Nanobody Recognition of a Mixed Polar and Greasy Site on a Streptomyces Transcriptional Regulator

The target is a transcriptional regulator from an unclassified Streptomyces, and the sequence below may be only one domain of it. The site poses a mixed chemical problem. Greasy residues (L48, V69, L78, I97, W106) lie among polar and charged ones (E52, H67, R74, H76, T95), and exposed strand and loop backbone offers further hydrogen bonds. A binder has to bury the first group without leaving the second unsatisfied.

Target sequence: MNATLASLDAPLRVLRIFAAEFPHLPAPCVRVTTIWPDRLELAFHDDLAAFESWREALDIAPESVSHDVQNGGRTHRLETEVDHAGARLKLVGYTRIPTVDDARSWVGAAS

The binder is a nanobody, a single antibody domain that makes contact mainly through three loops, CDR1 to CDR3. Residue numbers count straight along each chain and do not follow an antibody numbering scheme.

Starting binder sequence: QVQLQESGGGLVQAGGSLRLSCAASGNTSSLLVMGWYRQAPGKEREFVAAIIFGGKPNYADSVKGRFTISRDNAKNTVYLQMNSLKPEDTAVYYCASIDLYYWGQGTQVTVSS

Predicted structure:
């Protein structure tokens, strides 16, 4: 028998609290799954500033953030995981580096 | 907006060392992930090293053990110490703010055999 909806109570409750407390923060991609029923995952794609806004709002130490570089340097992943109000909270941020000489999506050298 | 300015490039003999600096100016309120990429003529820009605020550095396999990235957050400056240089390291080196999506103008590093 798979988990019932009740088994997801902690991450859903925490998400609702966040919606009430942080209505002005950037909206994350939210993931809740029966595989890890106590986990609330907030994901940010090509928006590490949003990841930082949430990390700061939740008072998570920057030293707890892990950093991984993937796809030959083309993808950066930041993540941190903490216990929060009965849920296992995971923040994850991804950003991608352009794959060609043209840096049209980035400014400075090419803008 | 932020401006990134690289310095410290030049001509060096194989086996030698150079230290690159990248100074950030302007609106530097968020410089979470800083790094270095390089581009040789006719090649794609490739990852060299990156460092997060308060965190551990990451390196491309080709430079691991020879290059060291560090940052001085009070000065908004990131450094790349390049030792045991090889002709294959010849490239334009670009500083990047990965979280703000900015590139510097680049500094040429030429390693002669």
């Amino acid at each position: 028998m798979n988990a019932t909806l009740a088994s997801l109570d902690a991450p859903l409750r925490v998400l609702r609290i966040f919606a009430a407390e942080f209505p002005h923060l950037p909206a994350p991609c939210v993931r809740v799954t029966t595989i890890w029923p106590d986990r609330l995952e907030l994901a940010f794609h090509d928006d590490l500033a949003a990841f930082e806004s949430w990390r700061e709002a939740l008072d998570i130490a920057p030293e707890s953030v892990s950093h991984d570089v993937q796809n030959g340097g083309r993808t950066h992943r930041l993540e941190t995981e903490v216990d929060h109000a009965g849920a296992r909270l995971k923040l994850v941020g991804y950003t991608r580096i352009p794959t060609v000489d043209d840096a049209r999506s980035w400014v400075g050298a090419a803008s | 907006q932020v401006q990134l300015q690289e310095s410290g490039g030049g001509l060096v003999q194989a086996g030698g060392s150079l230290r690159l600096s990248c100074a950030a100016s302007g609106n530097t309120s968020s410089l979470l992930v800083m790094g270095w990429y390089r581009q040789a003529p006719g090649k794609e820009r490739e990852f060299v090293a990156a460092i997060i605020f308060g965190g551990k550095p990451n390196y491309a396999d080709s430079v691991k053990g020879r290059f060291t990235i560090s940052r001085d957050n009070a000065k908004n400056t990131v450094y790349l110490q390049m030792n045991s240089l090889k002709p294959e390291d010849t490239a334009v080196y670009y500083c990047a703010s990965i979280d703000l999506y900015y590139w510097g103008q680049g500094t040429q590093v030429t390693v002669s055999s």

In the starting model, L32 and V33 of CDR1 rest on the target's L78, and L32 also touches E52. In CDR2, I52 lies against V65 and H67, while N58 hydrogen-bonds to H67. In CDR3, I98 sits among H76, I97 and W106, and Y101 hydrogen-bonds to T95 and to the backbone of D47. The framework contributes Y37, F47 and W103, plus a salt bridge from E44 to the target's R74. Structures and outcomes alike are computed: what follows is what a structure prediction model expects, and real binding may differ.

The first candidate carries one CDR2 swap, F53→Y, and it ranks better than the starting sequence. F53 only grazes the target's P62, whereas Y53 lies against both P62 and E63. A likely reason is that tyrosine keeps the aromatic ring for the proline and adds a polar hydroxyl that suits a partly charged edge. Elsewhere, Y101 now also reaches L48. Y53 is carried forward, and this becomes the parent sequence.

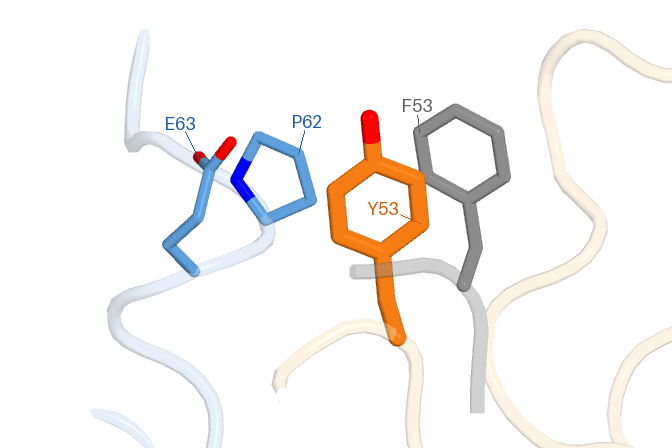
The F53→Y swap in CDR2, with the old side chain in gray, the new one in orange, and target residues P62 and E63 in blue. Each close-up shows one of several predicted models, with close polar atoms joined by dashes; the discussion ignores those that don't recur across predictions.

The next candidate swaps L32→I in CDR1, and the calculation scores it about level with the parent sequence, which stays in place. L32 touches the target's E52, P62 and V65; I32 touches L48 and E52 instead, in a slightly shifted pose. V33 gives up its contact with H67, but D99 no longer sits close to the like-charged E52. The two side chains are equally greasy and nearly equal in size, which may be why the exchange comes out even.

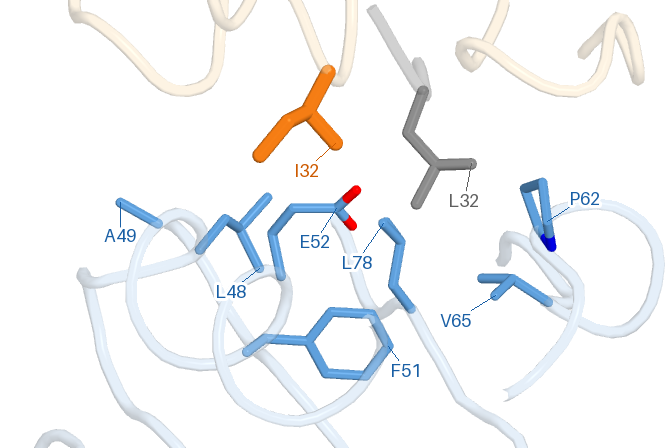
The L32→I swap in CDR1, shown with target residues L48, E52, P62, V65 and L78.

K56→R, in CDR2, is disfavored by the calculation. K56 has only a slight touch on the target's H67, and R56 has no lasting contact at all. Both side chains are positively charged, so charge alone does not separate them; arginine's different shape may simply find no partner in this pose. The parent sequence keeps K56.

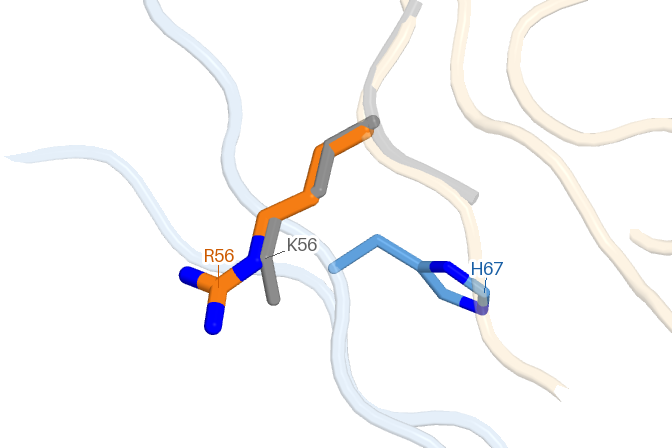
The K56→R swap in CDR2, shown with target residue H67.

Three swaps come together in the next candidate: V33→I in CDR1, I52→N in CDR2 and Y101→D in CDR3. It ranks far worse. I33 keeps the contacts of V33 with the target's H67 and L78. N52, however, retains only a faint touch on V65 where I52 covers V65, S66 and H67. D101 loses everything Y101 provides: hydrogen bonds to T95 and to the backbone of D47 and L48, a backbone pairing with V107, and contact with L48, T95 and W106. Exchanging a large aromatic for a short acid plausibly contributes, but the three swaps cannot be separated. None is kept.

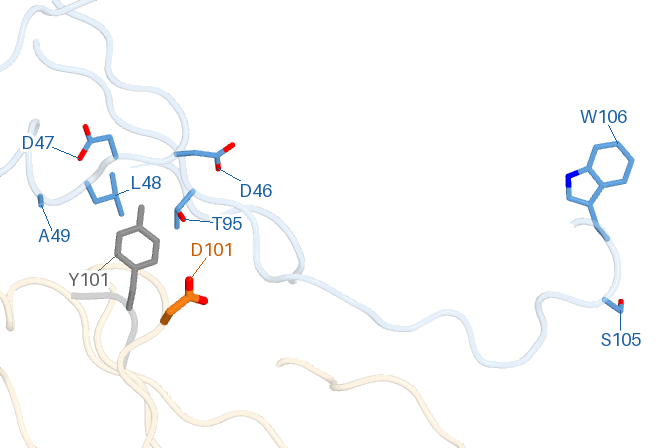
The Y101→D swap in CDR3, shown with target residues D47, L48, T95 and W106.

I98→V, in CDR3, trims a single carbon from a buried side chain, and in silico it underperforms the parent sequence by a wide margin. I98 reaches the target's H76, I97 and W106; V98 still meets H76 and I97 but falls short of W106. The shorter side chain may leave that greasy contact unfilled in this pose. Y101 also loses its hydrogen bond to the backbone of D47. I98 stays.

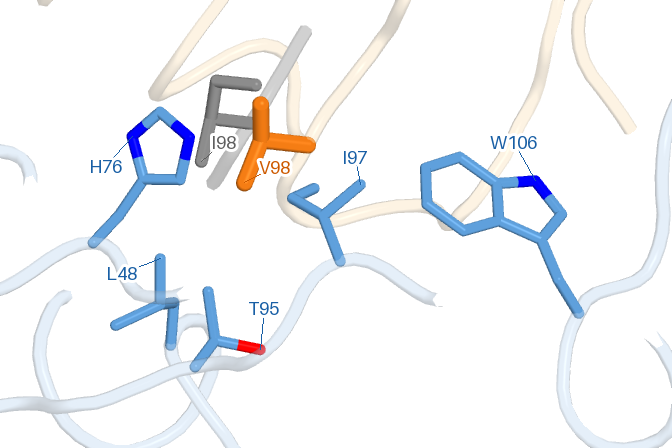
The I98→V swap in CDR3, shown with target residues H76, I97 and W106.

Another triple candidate combines S29→D in CDR1, I52→V in CDR2 and I98→Y in CDR3. The calculation disfavors it strongly, and the model cannot place the binder reliably. In the parent sequence, S29 only brushes the target's E56, I52 covers V65, S66 and H67, and I98 fills the space by H76, I97 and W106. Without a dependable pose, the new contacts cannot be read, nor the blame assigned. The parent sequence is unchanged.

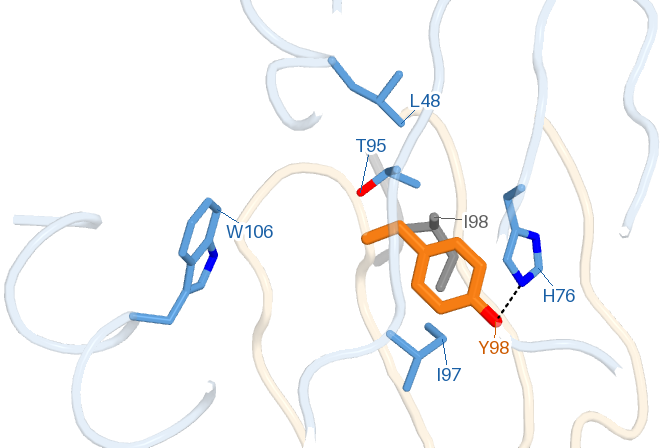
The I98→Y swap in CDR3, shown with target residues H76, I97 and W106.

D99→E lengthens an acidic CDR3 side chain by one carbon, and the result ranks worse. Both versions touch the target's L48 and both sit near E52, whose negative charge matches their own. S30 gains a hydrogen bond to E56, while Y101 loses its contact with L48. These small exchanges do not clearly explain the drop. D99 remains.

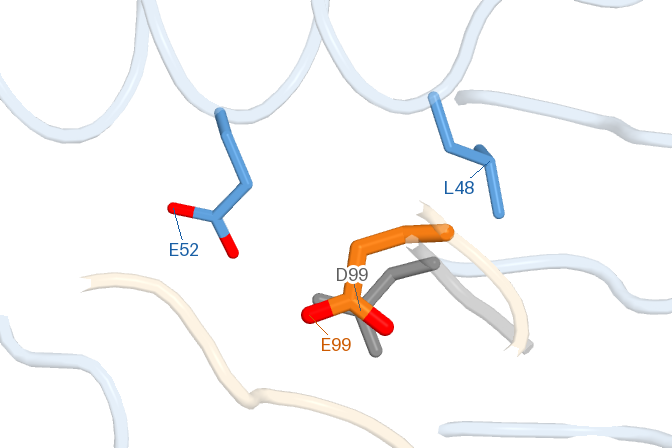
The D99→E swap in CDR3, shown with target residues L48 and E52.

The next candidate joins I52→D and Y53→I in CDR2 with Y101→N in CDR3, and it is expected to reduce affinity. D52 holds on to H67 but leaves V65 and S66, I53 keeps P62 but not E63, and N101 makes none of the lasting contacts of Y101. K56 does gain a hydrogen bond to the backbone of H67, but N58 loses its own bond to the H67 side chain. Placing a charge where I52 meets greasy V65 may be part of the cost, though the swaps are not tested singly here. The parent sequence stands.

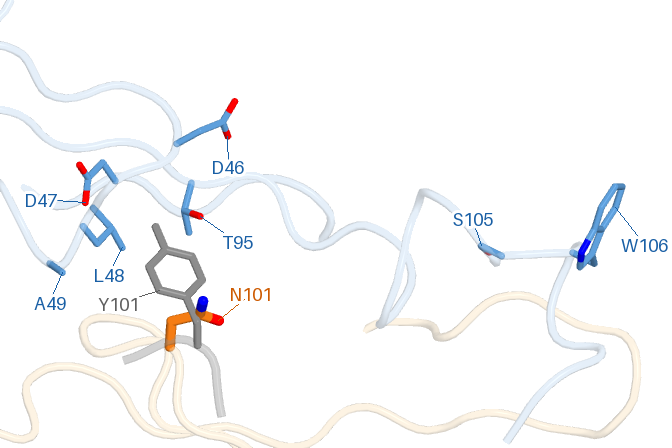
The Y101→N swap in CDR3, shown with target residues D47, L48, T95 and W106.

A50→S adds one hydroxyl at the base of CDR2, and this candidate ranks worse. A50 lightly touches the target's H67 and H76; S50 does the same and also grazes V69. The contacts are nearly identical, so they do not account for the result. A50 is retained.

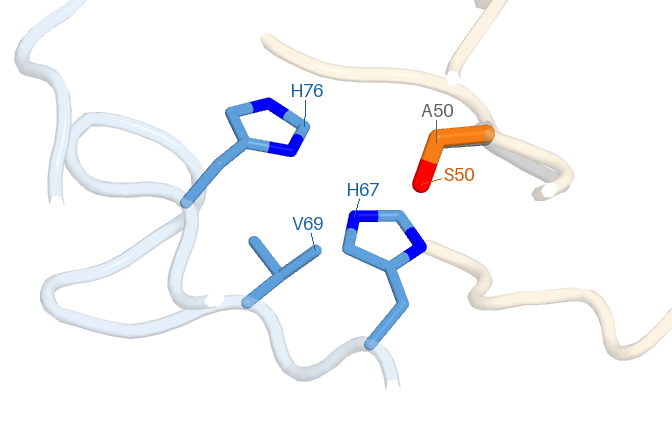
The A50→S swap in CDR2, shown with target residues H67, V69 and H76.

I98→Y now appears alone, and it ranks far worse than the parent sequence. Y98 leaves H76, I97 and W106 altogether and only skims L48. Nearby, V33 loses H67 and D99 loses L48, while L32 gains F51 and W103 gains P98. The likeliest reading is that a bulky ring does not fit the space that isoleucine fills. I98 stays.

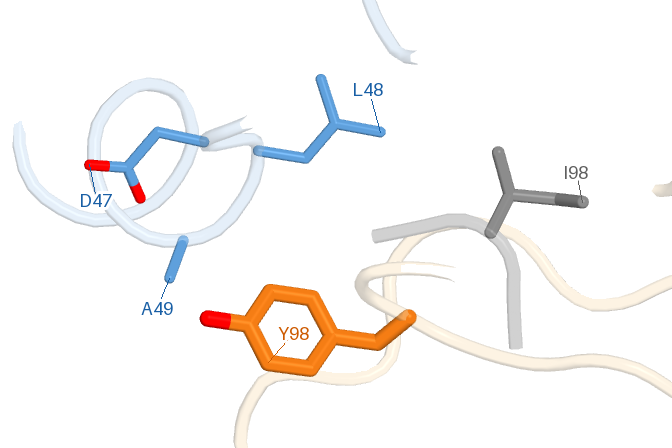
The I98→Y swap in CDR3, with the old binder laid onto the new pose and target residues D47, L48 and A49 shown.

L32→E in CDR1, A50→G in CDR2 and I98→V in CDR3 make up the next candidate, which is strongly disfavored by the calculation. No reliable pose emerges, so its contacts cannot be compared. In the parent sequence L32 lies beside the target's E52, and a glutamate there would bring two negative charges together, a plausible source of trouble. I98→V already costs a great deal by itself, however, so the share of each swap is unknown. Nothing is carried forward.

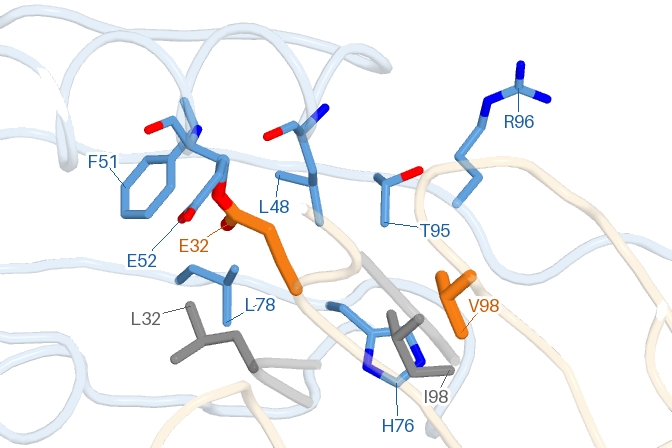
The L32→E and I98→V swaps, shown with target residues L48, E52, H76 and L78.

At the next CDR3 position, Y102→W is expected to reduce affinity sharply. Y102 rests on the target's V107, and W102 covers both V107 and G108, so local contact actually grows. Y101, next door, loses L48. The larger ring system may be hard to accommodate without disturbing its neighbors. Y102 remains in the parent sequence.

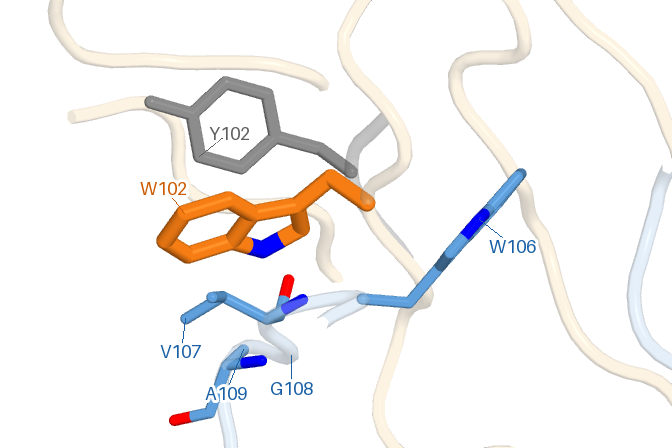
The Y102→W swap in CDR3, shown with target residues W106, V107 and G108.

Four swaps follow together: S30→Y and V33→T in CDR1, with Y53→K and N58→M in CDR2. The candidate ranks far worse, again without a trustworthy pose. What it puts at risk is clear from the parent sequence: V33 on H67 and L78, Y53 on P62 and E63, and N58 hydrogen-bonded to H67. Methionine cannot replace the amide of N58 in that bond, which may matter, but no single swap can be held responsible. The parent sequence is kept.

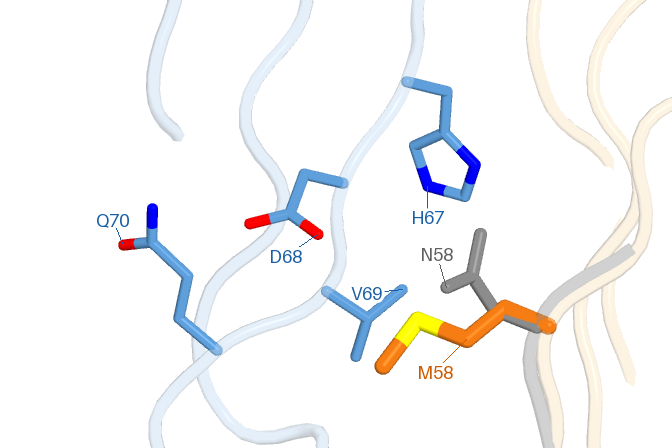
The N58→M swap in CDR2, with the variant laid onto the earlier design's pose and target residues H67 and V69 shown.

Y102→L returns to the position beside V107, and the calculation finds it about equal to the parent sequence. L102 only skims W106 and V107, a lighter touch than that of Y102. Evidently the tyrosine ring is not essential here, perhaps because a smaller greasy side chain still suits the spot. With no gain to justify a change, Y102 stays.

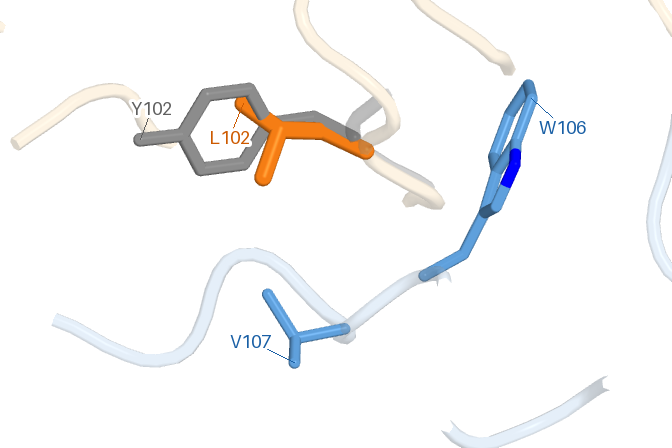
The Y102→L swap in CDR3, shown with target residues W106 and V107.

The next candidate takes four swaps at once: G54→N and K56→R in CDR2, I98→V and Y101→N in CDR3. It outperforms the parent sequence in silico. The pose shifts, and N54 hydrogen-bonds to the backbone of the target's P62 and V65, while R56 does so to the backbone of E63 and V65. V98 keeps H76, and N101 gives up the many contacts of Y101 for P98. K56→R and I98→V each rank worse alone, so their value seems to depend on company; the new polar bonds may repay the lost greasy contact, but the credit stays shared. All four swaps enter the parent sequence.

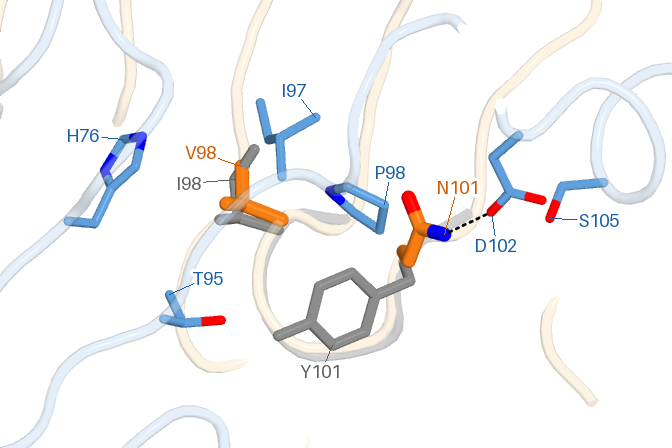
The I98→V and Y101→N swaps in CDR3, with the old binder laid onto the new pose and target residues H76, I97 and P98 shown.

On this new parent sequence, L32→I in CDR1, P57→T in CDR2 and D99→E in CDR3 are combined, and the candidate ranks better. I32 keeps the contacts of L32 with L48 and E52, E99 keeps those of D99 with L48 and T95, and position 57 has no steady contact either way. V33 even loses L78. The contacts therefore leave the gain unexplained, and it belongs to the three swaps jointly. All are carried forward.

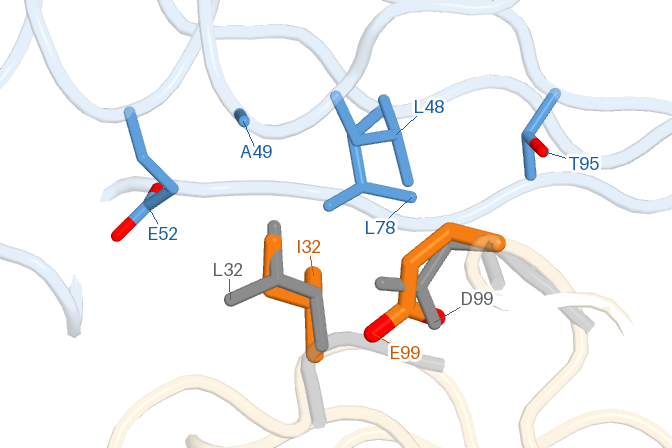
The L32→I and D99→E swaps, shown with target residues L48, E52 and T95.

I32→L in CDR1, I51→V in CDR2 and N101→A in CDR3 form the next candidate, which is disfavored by the calculation. L32 holds the same contacts as I32, and position 51 touches nothing steadily before or after. A101 barely meets P98 and W106, where N101 rests firmly on P98. The smaller side chain may give up useful contact, although V33 regains L78 and the other two swaps cannot be excluded as causes. The parent sequence is unchanged.

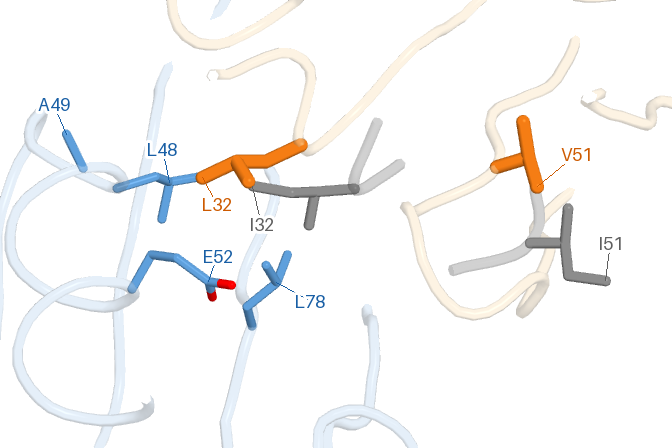
The I32→L and I51→V swaps, shown with target residues L48, E52 and L78.

Four swaps arrive together in I32→V + N54→S + V98→T + N101→L, and the candidate ranks far worse. V32 keeps L48 and E52. S54 loses both backbone hydrogen bonds of N54 and only grazes P62 and E63, a loss that may follow from serine's shorter reach. T98 trades contact with H76 and I97 for a hydrogen bond from its own backbone to T95, and L101 barely touches P98. I52 also loses L78, and E99 loses T95. The individual costs remain mixed, and the parent sequence stands.

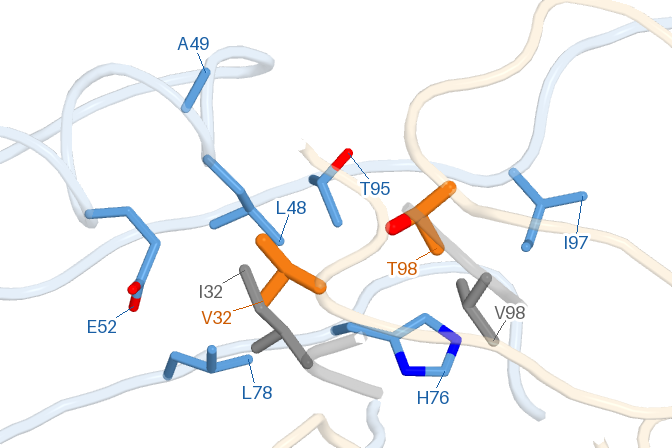
The I32→V and V98→T swaps, shown with target residues L48, E52, H76 and I97.

The best design overall is therefore the parent sequence that holds Y53, then N54, R56, V98 and N101, then I32, T57 and E99. It ranks far better than the starting sequence, and its modelled interface is a confident one. Y53 now hydrogen-bonds to the target's E52 and R55.

Final binder sequence: QVQLQESGGGLVQAGGSLRLSCAASGNTSSLIVMGWYRQAPGKEREFVAAIIYNGRTNYADSVKGRFTISRDNAKNTVYLQMNSLKPEDTAVYYCASVELNYWGQGTQVTVSS

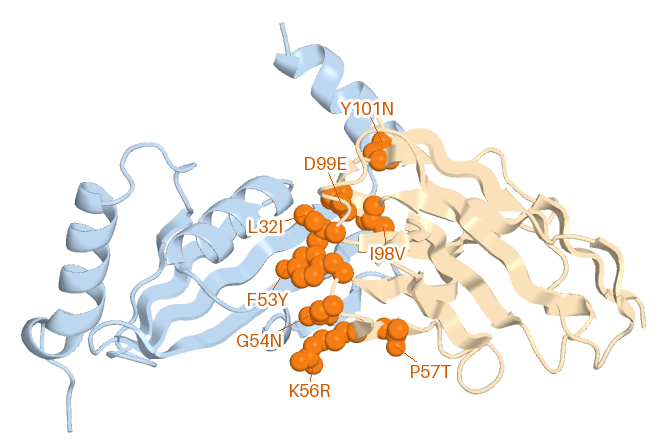
The whole final complex, with the target in pale blue, the binder in pale orange, and the side chains that differ from the start as orange spheres.

For this target, the predictions favor a binder that sets a modest greasy core inside a frame of hydrogen bonds. Position 53 gives the clearest lesson: tyrosine beats phenylalanine in a direct comparison, beside P62 and the charged residues around it. N54 and R56 reach the backbone from P62 to V65, and N58 bonds to H67. Asparagine at 54 is supported only as part of a group, and arginine at 56 helps only in such company.

The greasy positions call for fit more than bulk. Position 98 wants a compact branched side chain by H76 and I97: isoleucine suits the early pose, valine the later one, and tyrosine fails alone. Position 32 takes leucine or isoleucine beside L48 and E52. Position 102 tolerates tyrosine or leucine but not tryptophan, and position 50 prefers alanine to serine. I52 and V33 are best left greasy, since every candidate that changes them ranks worse, though never with that swap alone. Y37, F47 and W103 support the final interface and are never varied.

In CDR3, position 101 works as tyrosine in the early pose and as asparagine against P98 in the later one, while aspartate, alanine and leucine appear only in losing combinations. Position 99 accepts either acid, depending on its surroundings. The predictions advise against large rings at 98 or 102, and they give reason for caution about polar or charged replacements at 52 and an added acid near E52. They also suggest that a swap which fails alone can deserve a second trial once the pose around it has changed.